# Designing a minibinder against a CULT domain-containing protein from Myxococcota

Target sequence: MLLDRERDRRSAPATIDKTADDEGEHSLVCIVCEHRISDTSHRIEMAGAHEHTFVNPNGIVHHIGCFNAAPGCGYVGDTETAFSWFPGWTWQVAVCGKCRALVGWIFRNAGEQFHGLILAALRET

Starting binder: MSEYDEAFLEQFRQEIIDMLKMRIASGQDAEKSKELLAKFRSASPKEKVRMIKHFFFGAGNEENQ

Backbone model:
Amino acid sequence: MLLDRERDRRSAPATIDKTADDEGEHSLVCIVCEHRISDTSHRIEMAGAHEHTFVNPNGIVHHIGCFNAAPGCGYVGDTETAFSWFPGWTWQVAVCGKCRALVGWIFRNAGEQFHGLILAALRET
Amino acid sequence: MSEYDEAFLEQFRQEIIDMLKMRIASGQDAEKSKELLAKFRSASPKEKVRMIKHFFFGAGNEENQ
Repeated sequence: MLLDRERDRRSAPATIDKTADDEGEHSLVCIVCEHRISDTSHRIEMAGAHEHTFVNPNGIVHHIGCFNAAPGCGYVGDTETAFSWFPGWTWQVAVCGKCRALVGWIFRNAGEQFHGLILAALRET
Repeated sequence: MSEYDEAFLEQFRQEIIDMLKMRIASGQDAEKSKELLAKFRSASPKEKVRMIKHFFFGAGNEENQ
């Protein structure tokens, strides 16, 4: 009964990775040009989960993972407050910094940030 | 406009036009889609980027999901 609330309260980037079987950090690269976008050490949970499936107001479906850093991104347009999937967080479109293929969004709140990356746009290497 | 904005516009300009034309032809949200298509065609490049961003990549909650 209380596990869901405790799980939600403890959804900050806590890992349960097995250290003995963890081969270390794996790169997450742009599926189009293999530019390094992020890596598995940056995976976090936001709003109780790492992975989210959202439908935007125009019916477009996006499946994302949450990351605390994605240094390989460039950004498109202005920062937007409307229609944020994460209430209180502004958003801006993120693209591969090299080939400019869409890779997701950056979300910002009061000096904090994380990325929602479209998992189908990345390949783990 | 940045290089990222220009590449984004180049990549998606025709895609939003095609999608709106399909909605008009199918009758789904046709009046709204006609208005949006006309607005898109007359918009500045910066406003076109904004319109594409919100249409395909608006990162918002849906109310009638």

All structures here are modelled, and the effect of each change is inferred from those predictions rather than measured.

## E62P

What does E62P, in the binder's C-terminal loop, do to the starting design?

Prediction: Computed binding drops sharply, and the start remains the working design. Glu62 has no stable contact to lose, yet the candidate cannot be placed reliably on the target. Proline restricts the backbone, which may disfavor the loop shape needed here.

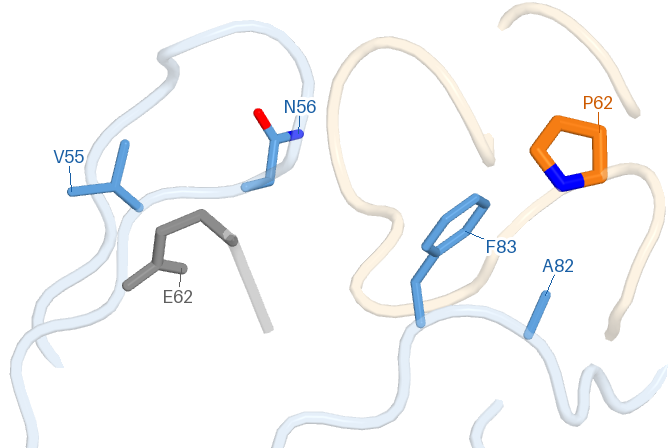
E62P overlaid on the earlier pose near target Val55, Asn56, Ala82 and Phe83, with the old side chain gray, the new one orange and target residues blue. Here and below, any dashes link polar atoms that lie close in one sampled model; the description keeps to bonds found in a majority of the models.

## Y4R

How does Y4R in helix 1 fare?

Prediction: Computed binding goes up, and this becomes the working design. Tyr4 lies against target Gly74, Val95, Gly97 and Arg100, hydrogen-bonding to the Gly97 backbone. Arg4 keeps only Arg100, an unpromising like-charge neighbor. The gain may be indirect: binder Asp5 now forms a salt bridge with Arg100, as Glu3 loses its own.

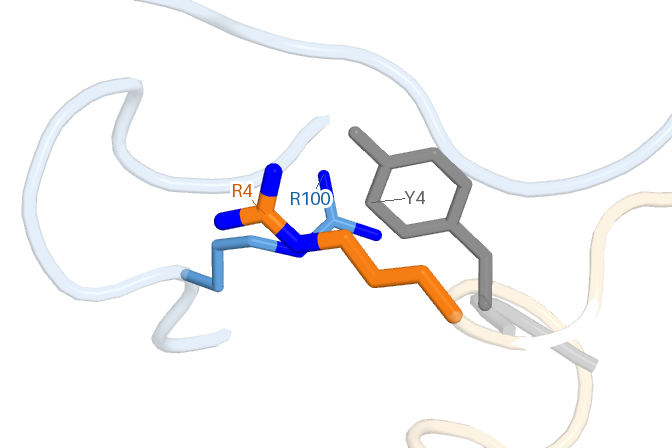
Y4R beside target Arg100, with the old binder overlaid on the new pose.

## R4Q, G58E and E63D

What if R4Q in helix 1 joins G58E and E63D in the loop?

Prediction: Computed binding goes down, so Arg4 stays. Gln4 only grazes target Tyr75 and Val76. Glu58 trades glycine's backbone hydrogen bond with target Asn56 for contact with Phe83 and Trp91, aromatic company that may suit a charge poorly. Asp63 loses target Pro57. Any of these could be responsible.

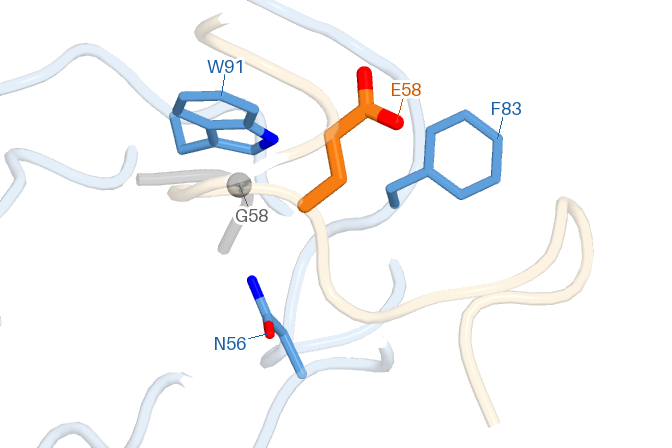
G58E with target Asn56, Phe83 and Trp91.

## L36Q

Does L36Q in helix 2 matter?

Prediction: Computed binding holds about level, and the change is not kept. Leu36 brushes target Asn58, whereas Gln36 hydrogen-bonds to it. A bond at the interface's edge may merely replace one with water.

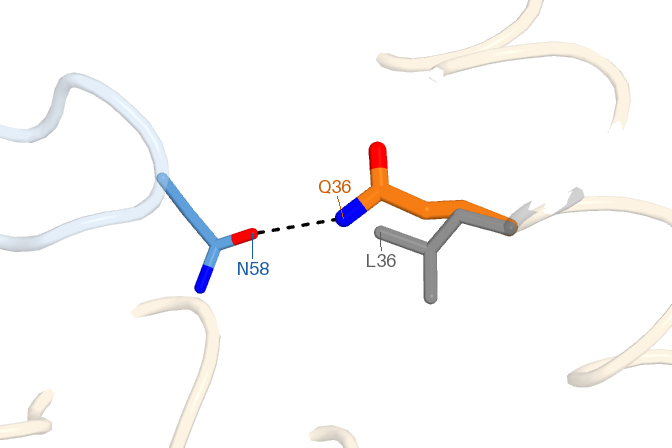
L36Q beside target Asn58.

## R4L, K53A and F57H

What comes of R4L in helix 1 with K53A and F57H in helix 3?

Prediction: Computed binding rises, and all three changes enter the working design. Leu4 rests against target Gly74, Val95 and Arg100, giving a largely nonpolar patch an uncharged partner. Ala53 keeps target Trp91 but gives up lysine's bonds to Asp78 and Glu80. As the pose shifts, His57 leaves target Val93 and Leu102 for Ser84, Trp85 and Trp91, and hydrogen-bonds to the Phe83 backbone. No single change can be credited.

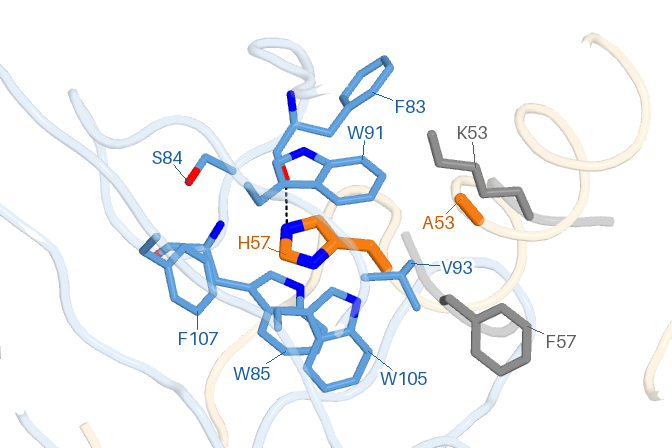
F57H and K53A among target Phe83, Ser84, Trp85, Trp91, Val93, Trp105 and Phe107.

## E62P with His57

What does the loop change E62P do in this setting?

Prediction: Computed binding falls steeply, and the candidate is dropped. Here Glu62 hydrogen-bonds to target His52 and touches Phe54, while Pro62 only skims Val55, Asn56 and Pro57. The binder's Lys46 also loses its salt bridge to target Asp78, suggesting a disturbance beyond the loop.

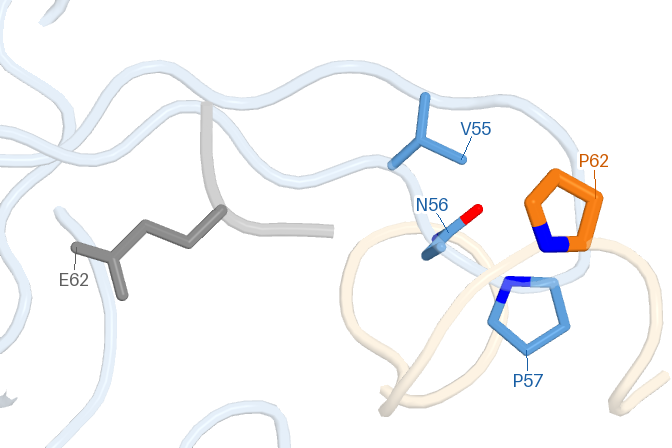
E62P near target Val55, Asn56 and Pro57, with the old binder overlaid on the new pose.

## H57F and E62P

And if E62P comes with H57F in helix 3?

Prediction: Computed binding goes up, making this the working design. Phe57 settles among target His62, Val93, Leu102 and Trp105, and binder Ala59 gains a backbone hydrogen bond with target Trp85. Pro62 gives up His52 but now lies against target Val55, Asn56 and Pro57.

Only residue 57 differs from the previous candidate, so phenylalanine makes the difference when proline is present, probably by seating the loop. It is not sufficient, since the first candidate also had Phe57.

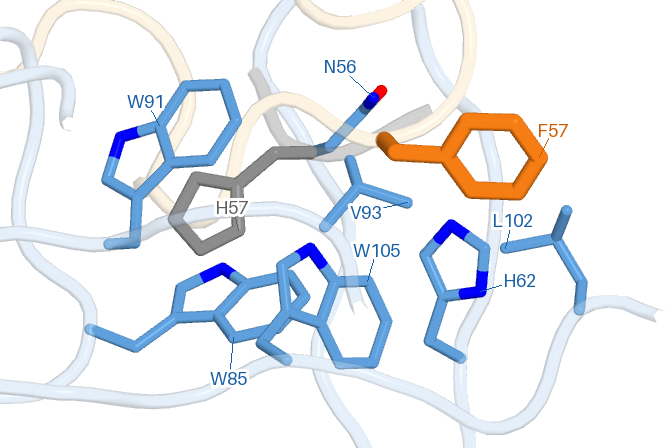
H57F among target Asn56, His62, Trp85, Trp91, Val93, Leu102 and Trp105.

## A59P

How does the loop respond to A59P?

Prediction: Computed binding goes down a long way, so Ala59 stays. Alanine nestles among target Trp85, Trp91, Trp105 and Phe107. Pro59 loses the last two, and the backbone hydrogen bonds from binder positions 59 and 60 to Trp85 vanish. Proline's ring and missing amide hydrogen probably both interfere.

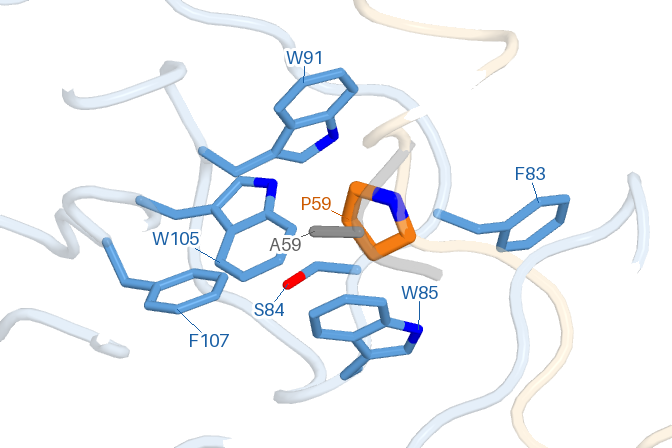
A59P with target Phe83, Ser84, Trp85, Trp91, Trp105 and Phe107.

## A7Y, R23K and P62F

What follows from A7Y and R23K in helix 1, plus P62F in the loop?

Prediction: A large fall in computed binding leaves the working design unchanged. Tyr7 touches target Arg100, as alanine does. The shorter Lys23 loses arginine's hydrogen bond to the target's Asn58 backbone, and Phe62 finds no lasting partner in place of proline's. Either loss could matter.

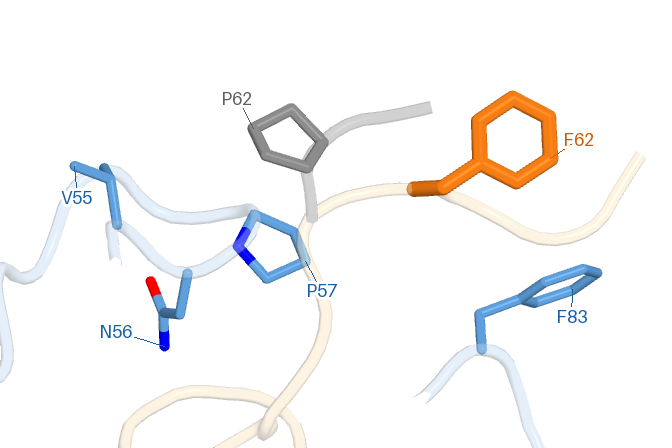
P62F near target Val55, Asn56, Pro57 and Phe83.

## F55D

What is the effect of F55D in helix 3?

Prediction: Computed binding is much lower, and Phe55 is retained. Phenylalanine leans on target Asn58 while its backbone hydrogen-bonds to Asn56 and Asn58. Asp55 keeps only the Asn58 bond, and binder Arg50 loses its salt bridge to target Glu80. The ring may help hold this backbone in position.

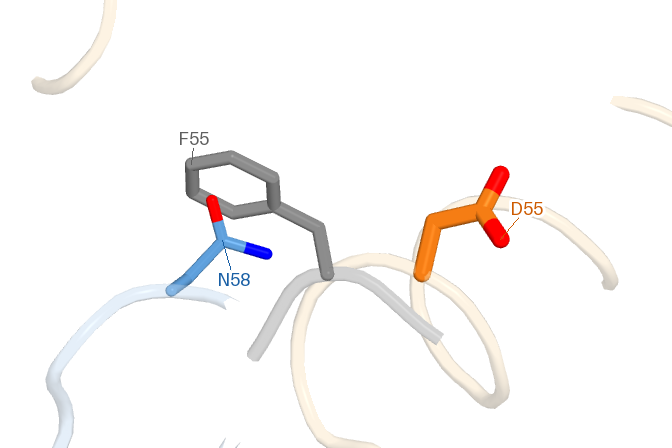
F55D beside target Asn58.

## G58L and A59Y

What happens with G58L and A59Y in the loop?

Prediction: Computed binding plunges, and neither change is kept. Gly58 lightly touches target Asn56, Pro57, Trp85 and Trp91, and Ala59 sits among aromatic rings. The candidate has no dependable modelled pose, so crowding by the larger side chains is only a plausible explanation.

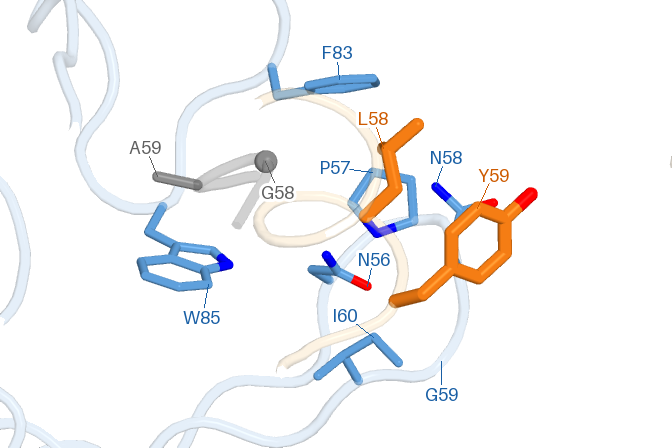
G58L and A59Y overlaid on the earlier pose near target Asn56, Pro57, Asn58, Gly59, Ile60, Phe83 and Trp85.

## F56T, F57L and G58H

How do F56T, F57L and G58H fare where helix 3 meets the loop?

Prediction: Computed binding declines, and the candidate is set aside. The pose shifts, with Thr56 leaving target Ile60 for Leu102 and Trp105. Leu57 moves from Phe57's pocket toward target Trp85 and Trp91, and His58 meets Phe83. Hydrogen bonds from the binder's 55 and 56 backbones to target Asn56 disappear, which the new contacts apparently cannot offset.

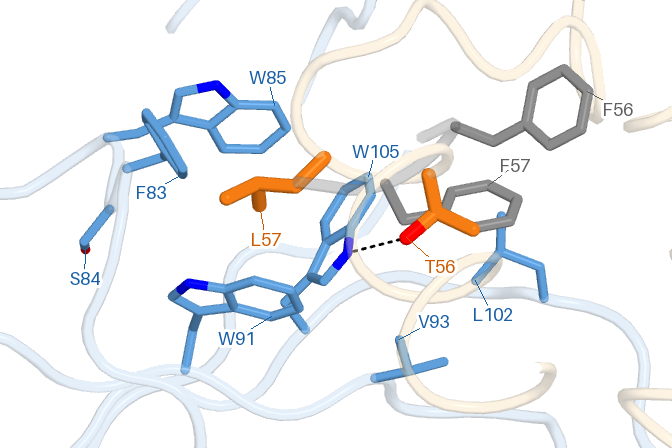
F56T and F57L among target Phe83, Ser84, Trp85, Trp91, Val93, Leu102 and Trp105.

## L4I, D5E and F8R

What do L4I, D5E and F8R do to helix 1?

Prediction: Computed binding goes down sharply, so the helix stays as it is. No reliable pose emerges. In the working design, Leu4 touches target Val95, Asp5 hydrogen-bonds to the Gly77 backbone, and Phe8 covers Val76 and Leu102. Putting arginine on that nonpolar surface is the likeliest problem, though it is not tested alone.

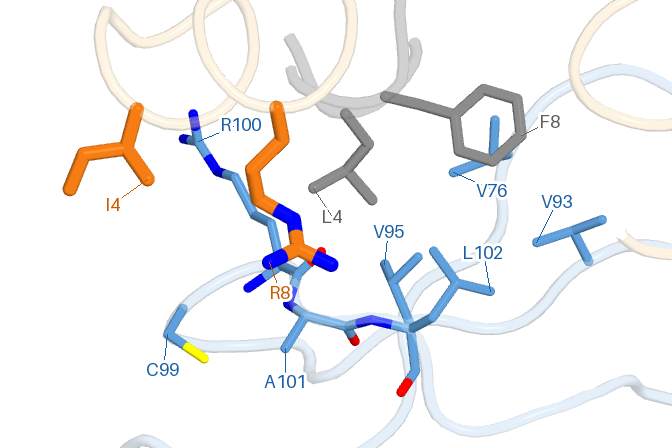
L4I and F8R overlaid on the earlier pose near target Val76, Val93, Val95, Cys99, Arg100, Ala101 and Leu102.

## F55L

What about F55L in helix 3?

Prediction: Computed binding goes down, and Phe55 stays. Like aspartate, leucine keeps the backbone bond to target Asn58 but loses the one to Asn56. Binder Phe8 and Phe12 also lose target Leu102. The decline is smaller than with aspartate, suggesting that nonpolar character helps but does not replace the ring.

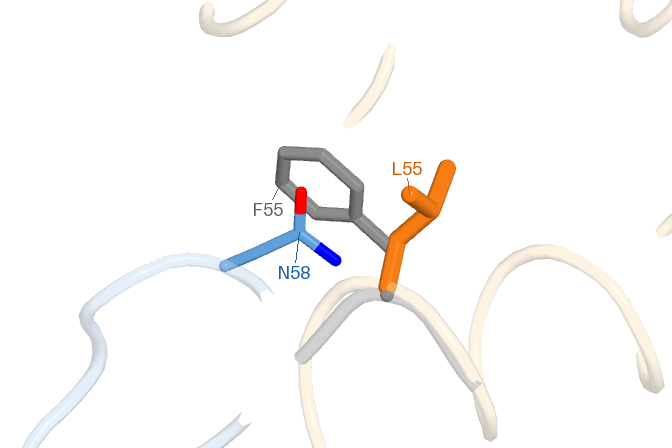
F55L beside target Asn58.

## F8V, A59P and Q65N

What results from F8V in helix 1 with A59P and Q65N in the loop?

Prediction: Computed binding ends up far lower, and nothing is carried forward. The model cannot settle on a pose. A59P is already damaging alone, and valine may be too short to cover target Val76 and Leu102 as Phe8 does. Gln65 has no stable contact to lose.

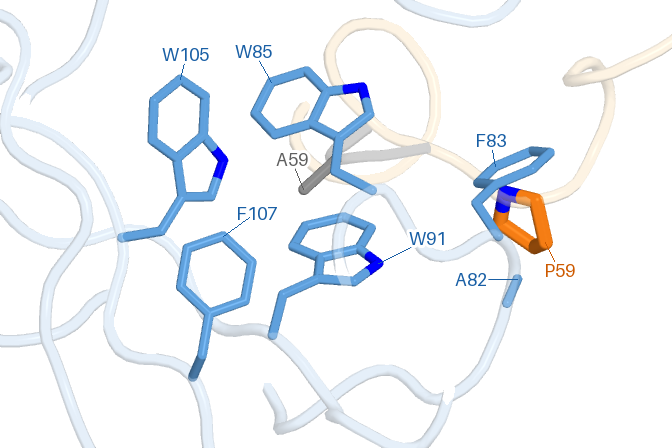
A59P overlaid on the earlier pose near target Ala82, Phe83, Trp85, Trp91, Trp105 and Phe107.

## D5R, F8M and F57E

How do D5R and F8M in helix 1 combine with F57E in helix 3?

Prediction: Computed binding drops heavily, and the working design stands. With no trustworthy pose, the cause is uncertain. Glu57 would bring a charge to the pocket lined by target Val93, Leu102 and Trp105, while the other changes alter the residues facing Gly77 and Val76.

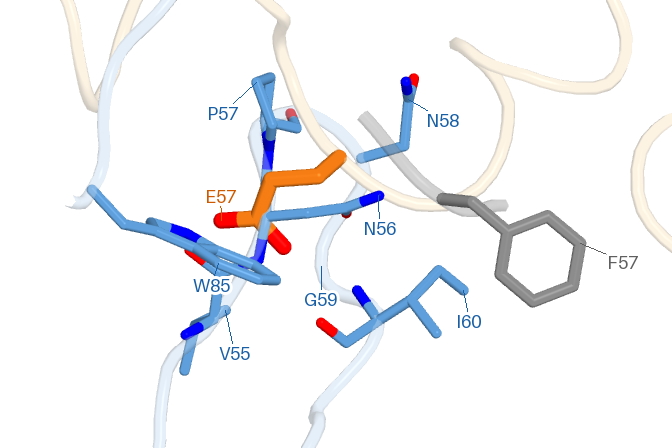
F57E overlaid on the earlier pose near target Val55, Asn56, Pro57, Asn58, Gly59, Ile60 and Trp85.

## V49N

What does V49N do in helix 3?

Prediction: Computed binding falls a long way, so Val49 remains. Valine makes only glancing contact with target Val76 and Gly77, yet the candidate has no convincing pose. Those contacts explain little; polar asparagine may instead unsettle the binder's own fold.

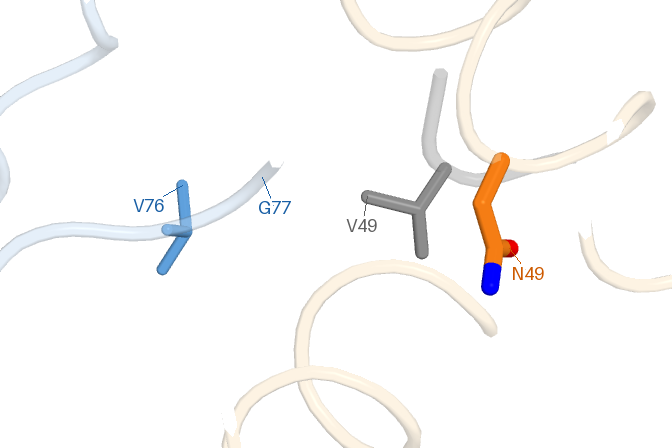
V49N near target Val76 and Gly77.

## K46S, F56L and N61D

What happens when K46S and F56L in helix 3 accompany N61D in the loop?

Prediction: Computed binding goes down, and the changes are discarded. Ser46 loses lysine's faint contact with target Asp78. Leu56 preserves phenylalanine's Ile60 contact and backbone bonds, and Asp61 gains a backbone bond with target Phe83. Binder Phe55 loses its bond to target Asn58, but the contacts identify no clear cause.

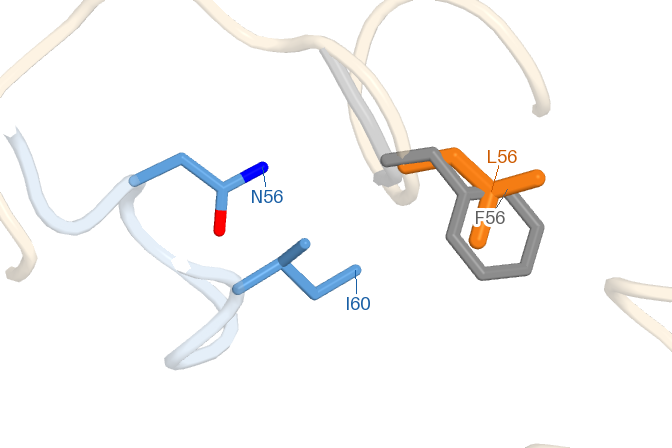
F56L with target Asn56 and Ile60.

## The resulting design

The best design is the one reached with H57F and E62P. It differs from the start by Y4L, K53A and E62P, and has far higher computed binding and a confidently predicted interface.

Final binder: MSELDEAFLEQFRQEIIDMLKMRIASGQDAEKSKELLAKFRSASPKEKVRMIAHFFFGAGNPENQ

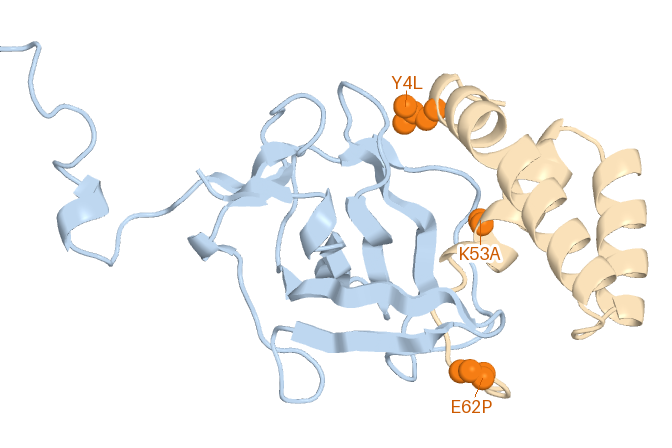
The whole final complex, with the target pale blue, the binder pale orange and side chains that differ from the start as orange spheres.

## What the target wants

The predictions favor an interface centered on binder positions 55 to 60, whose backbone hydrogen-bonds to target Asn56, Asn58, His62, Trp85 and Trp105. They favor phenylalanine at 55, a sizable nonpolar residue at 56 against target Ile60, and phenylalanine at 57 beside Val93, Leu102 and Trp105. Small Gly58 and Ala59 appear to let the loop enter the target's aromatic cluster.

Around this center, the favored design sets Leu4, Phe8 and Phe12 against target Val95, Val76 and Leu102. Binder Glu3 pairs with target Arg100, Arg50 and His54 with Glu80, and Arg23 with the Asn58 backbone.

The predictions argue against proline at 59, aspartate or leucine at 55 and asparagine at 49. Less certainly, since these come in combinations, they disfavor bulk at 58 and 59 and charge at 8 or 57. Proline at 62 is favored only in company with Leu4, Ala53 and Phe57, so it should not be treated as an improvement on its own.